# Reading a nanobody interface on an Oerskovia toxin

The target was a death-on-curing family toxin from a type II toxin-antitoxin system of Oerskovia: MTRYVTLTEAMAVVDRNSWHVRDLGLLDSVCQRPRARMYDVELYEGLDLKAATIMDSANRLHPLHDGNKRLSLILVHVFYALNGRRLVGDQIEMADFVIEVADTHLPLEKMSEWLDAHTRERRG

The starting binder was a 115-residue nanobody: QVQLQESGGGLVQPGGSLRLSCAASGSSVSDFDVGWYRQPPGKQREWVATILFFGTTQYADSVKGRFAISRDNAKNTVYLQMNDLKPEDTAVYYCNAANMTEESWGQGTQVTVSS

The site on the target combined helical residues, including Glu9, Arg16, His77 and Val78, with a strand carrying Arg86 and Leu87 and loops carrying Gly89, Arg122 and Arg123. The nanobody met it with all three CDR loops and part of its framework.

Every structure and outcome here is a computational prediction, and none comes from an assay. Each mutant carried one swap in the binder and was compared with the reference, the best design up to that point. Numbering is sequential along each chain and follows no antibody scheme.

## 1. L52V

L52V in CDR2 produced looser predicted binding than the reference, which was still the starting design. Leu52 had rested against the target's Ala81, whereas valine only grazed its Leu82. Binder Gln58 gained contact with Leu82, but valine, one carbon shorter, probably left the surface over Ala81 poorly covered.

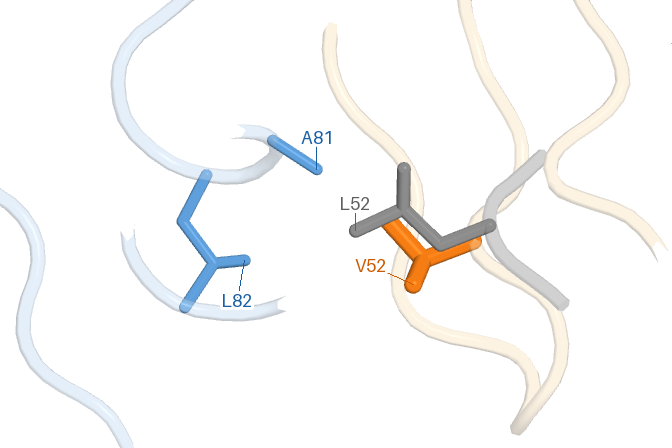
L52V beside target Ala81 and Leu82, with the old side chain gray, the new one orange and target residues blue. Throughout, dashed lines are the polar contacts of just the one model drawn; the text counts only contacts that most of the models share.

## 2. E103W

Modelled with the target, the CDR3 mutant E103W appeared to be a far weaker binder. Glu103 had formed a salt bridge with the target's Arg86, and with tryptophan there, no reliable binding arrangement emerged. The lost negative charge, the added bulk or both could have been responsible.

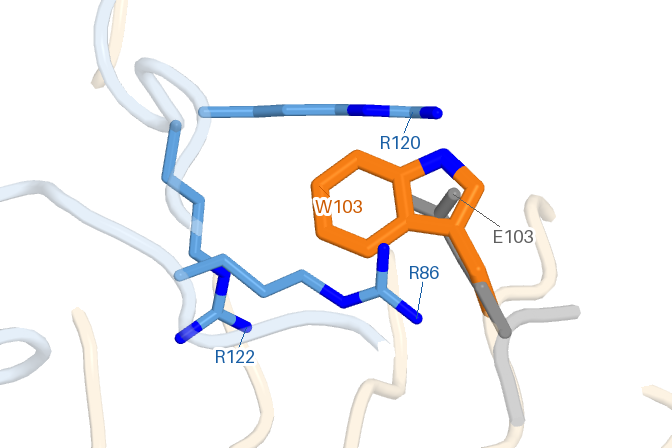
E103W with target Arg86, Arg120 and Arg122.

## 3. D33G

In the computational screen, D33G in CDR1 was predicted to weaken binding greatly. Asp33 had hydrogen-bonded to the target's His77, and the mutant could not be placed with confidence. Glycine removes the side chain and frees the backbone, so it may have cost both an anchor and some of the loop's shape.

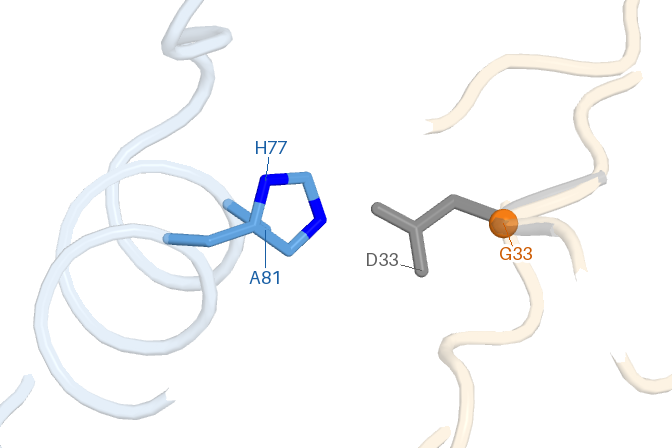
D33G laid onto the reference pose, near target His77 and Ala81.

## 4. S28I

Compared with the reference, S28I in CDR1 gave tighter predicted binding. Neither serine nor isoleucine touched the target consistently. Elsewhere, binder Trp47 and Gln58 shifted from the target's Arg122 to Arg123, binder Asn96 gained a hydrogen bond to Arg122, and binder Tyr37 left target Gly124. An indirect effect on loop shape was possible, but the contacts did not explain the gain. This mutant became the reference.

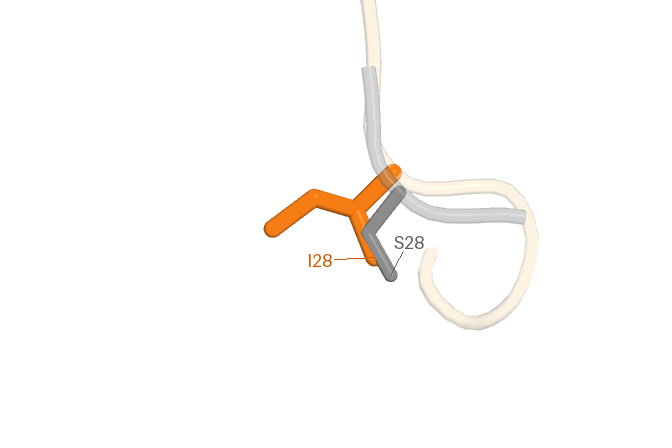
S28I, with no target residue close enough to be drawn.

## 5. D33S

The modelled D33S mutant seemed a weaker binder. Serine gave up the hydrogen bond to the target's His77 and bonded to its Arg122 instead. Binder Phe53 also lost contact with His77 and a backbone hydrogen bond to target Arg16. The new bonds apparently did not compensate for a looser hold on the helices.

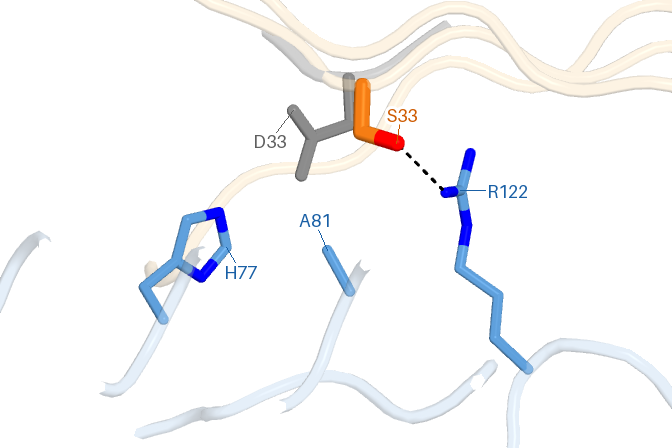
D33S with target His77, Ala81 and Arg122.

## 6. M100F

M100F in CDR3 was predicted to weaken binding sharply. Met100 had lain against the target's Leu73, His77 and Leu87, with a backbone-to-backbone hydrogen bond to its Gly89. Phenylalanine kept Leu73 and His77 and reached Ile74, but lost Leu87 and the Gly89 bond. A rigid ring probably suited this space less well than a flexible chain.

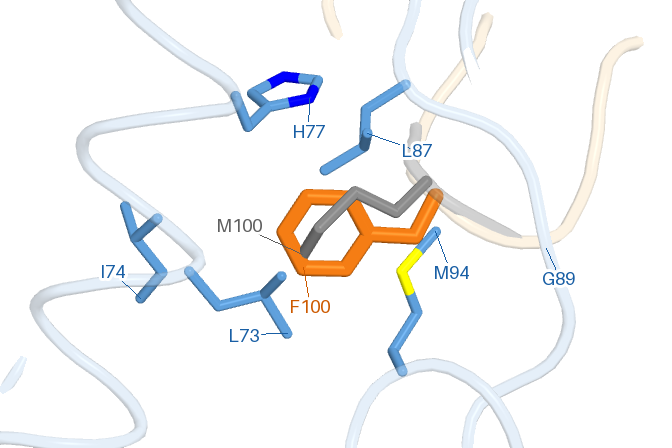
M100F among target Leu73, Ile74, His77, Leu87, Gly89 and Met94.

## 7. T50R

T50R in CDR2 produced far looser computed binding than the reference. Thr50 had only brushed the target's Arg122, while arginine pressed against it, bringing like charges together. Binder Asp33 gained a salt bridge to Arg122, but binder Gln58 and Asn96 lost their hydrogen bonds to target Arg123 and Arg122, respectively. Binder Met100 also left target Leu73. Repulsion and crowding were the likely causes.

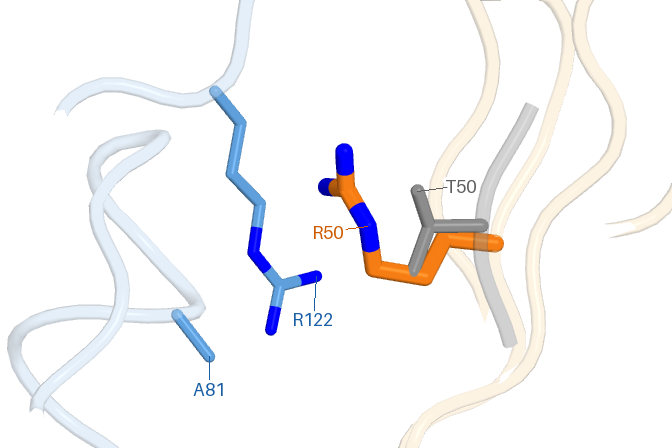
T50R near target Ala81 and Arg122.

## 8. A98R

In the model, the CDR3 mutant A98R looked like a much weaker binder. Ala98 had sat against the target's Arg86, and the mutant yielded no dependable pose. A long, positive side chain would plausibly both crowd and repel that arginine, which a small methyl group could approach freely.

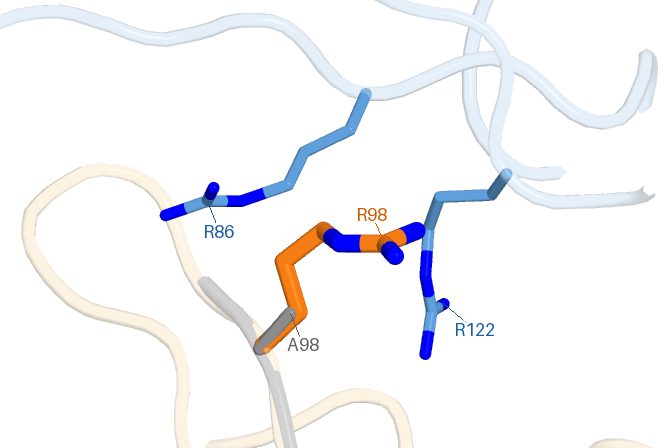
A98R laid onto the reference pose, near target Arg86 and Arg122.

## 9. D33E

The screen predicted that D33E would weaken binding. The longer acid exchanged the hydrogen bond to the target's His77 for salt bridges with its Arg86 and Arg122. Binder Phe53 also lost His77, and binder Gln58 and Asn96 lost their bonds to target Arg123 and Arg122, though Asn96 found Arg86. Keeping the charge was not enough, perhaps because the extra reach drew it toward different partners.

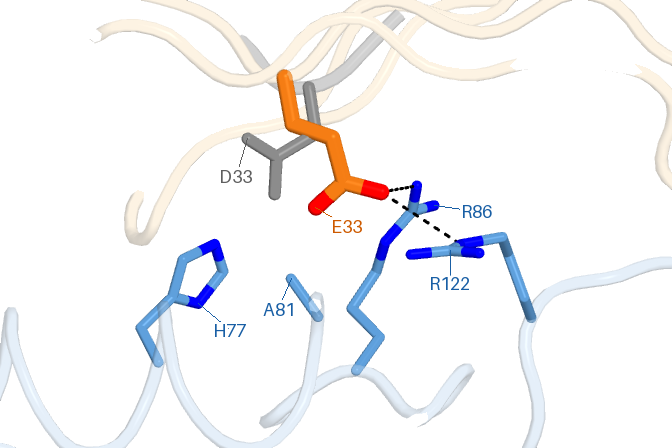
D33E with target His77, Ala81, Arg86 and Arg122.

## 10. T101V

T101V in CDR3 gave predicted binding about equivalent to the reference's. Thr101 had skimmed the target's Arg86, Gly89, Asp90 and Gln91. The similarly shaped valine settled against Gln91, while binder Met100 lost its backbone bond to Gly89. These changes may have offset each other, and the swap was not kept.

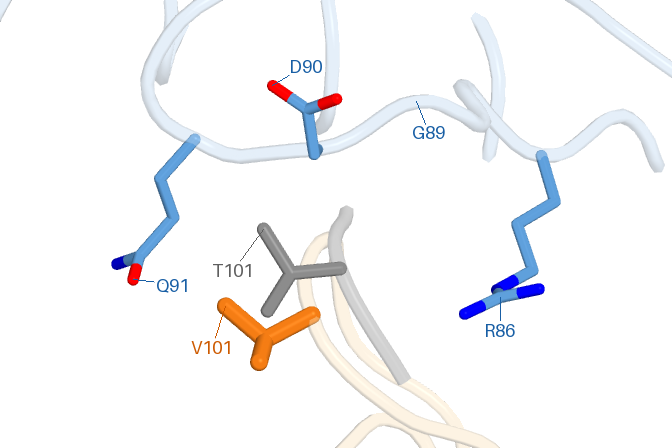
T101V beside target Arg86, Gly89, Asp90 and Gln91.

## 11. F53P

Modelled in the complex, the CDR2 mutant F53P seemed a far weaker binder. Phe53 had covered the target's Arg16, Ile74, His77 and Val78 and made a backbone hydrogen bond to Arg16. Proline retained only a faint contact with Arg16, and neighbouring Phe54 shifted from target Glu9 to Ala12 and Val13. The lost aromatic surface probably mattered, although proline's backbone constraint could also have contributed.

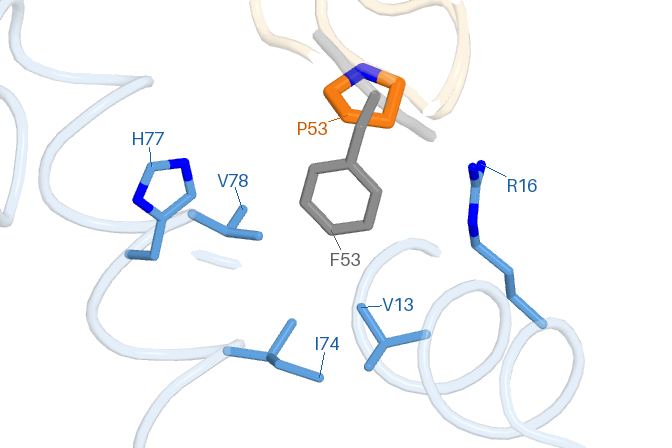
F53P with target Val13, Arg16, Ile74, His77 and Val78.

## 12. D33N

D33N was predicted to weaken binding substantially. Asparagine kept the hydrogen bond to the target's His77, so that bond alone was insufficient. Binder Trp47 and Gln58 moved from target Arg123 back to Arg122, and binder Asn96 lost its bond to Arg122.

Taken together, the swaps at position 33 suggested that this arginine-rich site favored aspartate's combination of negative charge and short reach. The contacts did not explain why neutral serine cost less than neutral asparagine.

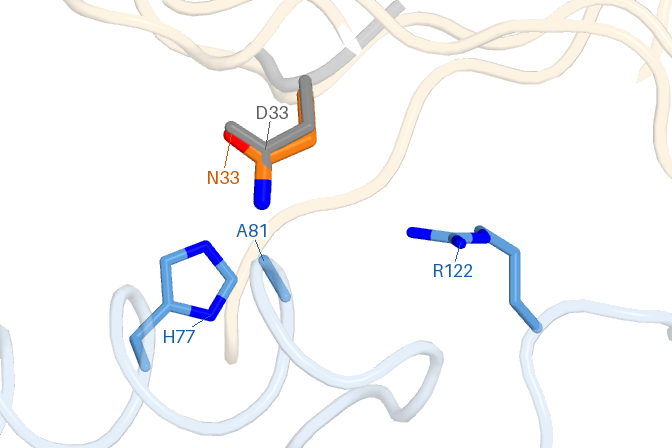
D33N with target His77, Ala81 and Arg122.

## 13. T56L

Against the reference, T56L in CDR2 produced tighter predicted binding. Thr56 had lain at the edge of the target's Arg3, Glu9 and Leu82, whereas leucine made firm contact with Glu9. Binder Phe54 gained target Ala12, binder Leu52 lost target Leu82, and framework contacts with target Arg122 and Arg123 rearranged. Glutamate has a nonpolar stem beneath its charged tip, which leucine may have helped to bury. The reference now carried S28I/T56L.

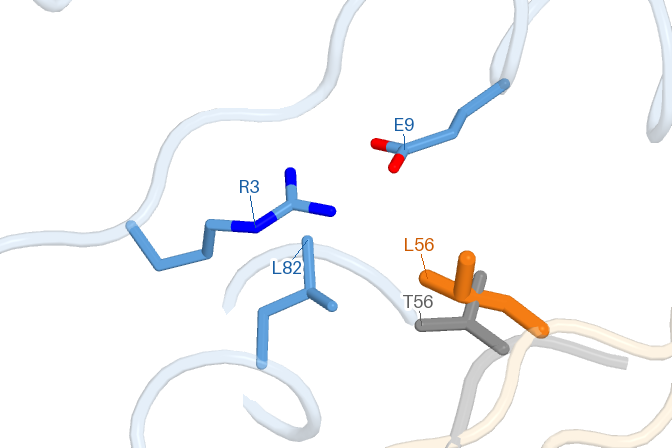
T56L near target Arg3, Glu9 and Leu82.

## 14. M100Y

The M100Y mutant appeared, in the model, to be a weaker binder. Tyrosine preserved methionine's contacts with the target's Leu73 and Leu87 and the backbone bond to its Gly89, but lost His77. Binder Tyr37 also lost target Arg123. As with phenylalanine, a bulky ring seemed an awkward fit here.

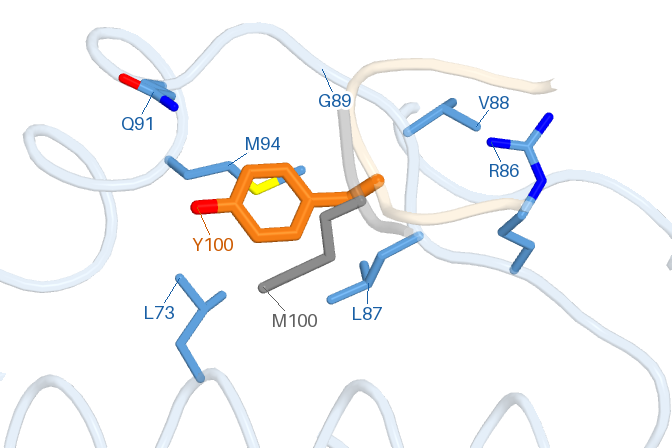
M100Y among target Leu73, Arg86, Leu87, Val88, Gly89, Gln91 and Met94.

## 15. M100T

In the screen, M100T was predicted to strengthen binding. Threonine kept the target's His77 and Leu87 and the Gly89 backbone bond, and traded Leu73 for Met94. Binder Asp33 gained a backbone hydrogen bond to target Arg122 and binder Gln58 regained a bond to Arg123, although binder Glu103 lost some packing against target Arg86. A compact side chain may have let CDR3 seat more comfortably. The reference became S28I/T56L/M100T.

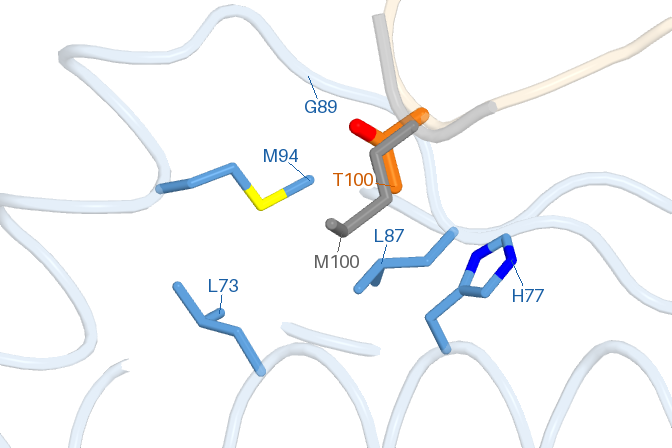
M100T among target Leu73, His77, Leu87, Gly89 and Met94.

## 16. T100F

T100F gave far looser predicted binding than the reference. Phenylalanine traded the target's Met94 for Leu73 while keeping His77, Leu87 and the Gly89 bond. Binder Asp33 lost its backbone bond to target Arg122, and binder Phe54 left target Glu9. Since the Gly89 bond survived this time, ring bulk was a more consistent explanation for the aromatic swaps than loss of that bond.

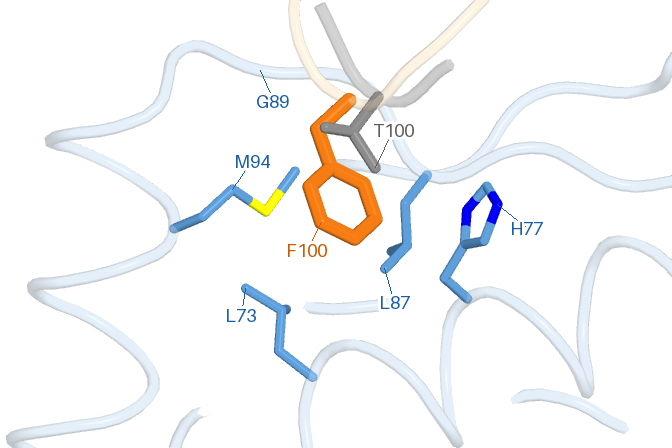
T100F among target Leu73, His77, Leu87, Gly89 and Met94.

## The resulting design

The best design overall, S28I/T56L/M100T, had a confidently modelled interface and was predicted to bind far better than the start.

Its sequence was: QVQLQESGGGLVQPGGSLRLSCAASGSIVSDFDVGWYRQPPGKQREWVATILFFGLTQYADSVKGRFAISRDNAKNTVYLQMNDLKPEDTAVYYCNAANTTEESWGQGTQVTVSS

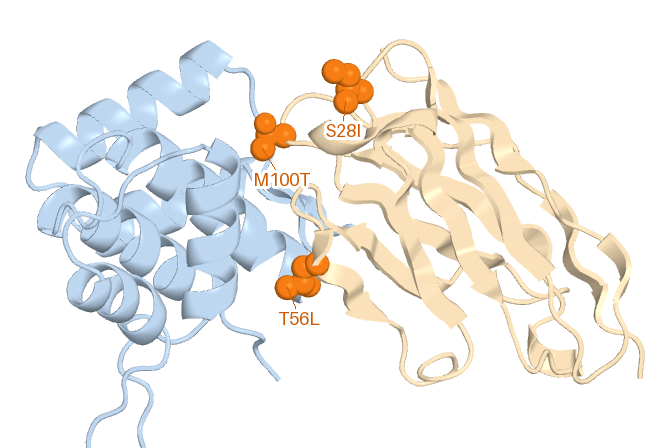
The whole final complex, with the target pale blue, the binder pale orange and the side chains that differ from the start as orange spheres.

## What this target wants from a binder

On the target's helices, the predictions favored broad nonpolar coverage from CDR2: Phe53 over Arg16, Ile74, His77 and Val78, Leu52 against Ala81, and Leu56 against Glu9. Binder Phe54 shared this surface but was never swapped.

Around the target's Arg86 and Arg122, they favored well-placed acids and small neighbours. Binder Glu103 paired with Arg86, and binder Asp33, bridging His77 and Arg122, outperformed every replacement tried. Framework residues Tyr37 and Trp47, along with Gln58 and Asn96, held the target's Arg122 and Arg123, though their importance was not tested directly.

At binder position 100, the predictions favored a compact threonine against the target's His77, Leu87 and Met94, with its backbone bonded to Gly89. Position 101 accepted threonine or valine, and isoleucine was preferred to serine at 28 for reasons that remained unclear.

The changes to avoid, on these predictions, were arginine at binder positions 50 or 98, aromatic rings at 100, tryptophan at 103, valine at 52 and proline at 53. New hydrogen bonds or salt bridges were no guarantee of stronger predicted binding when existing contacts were lost along the way.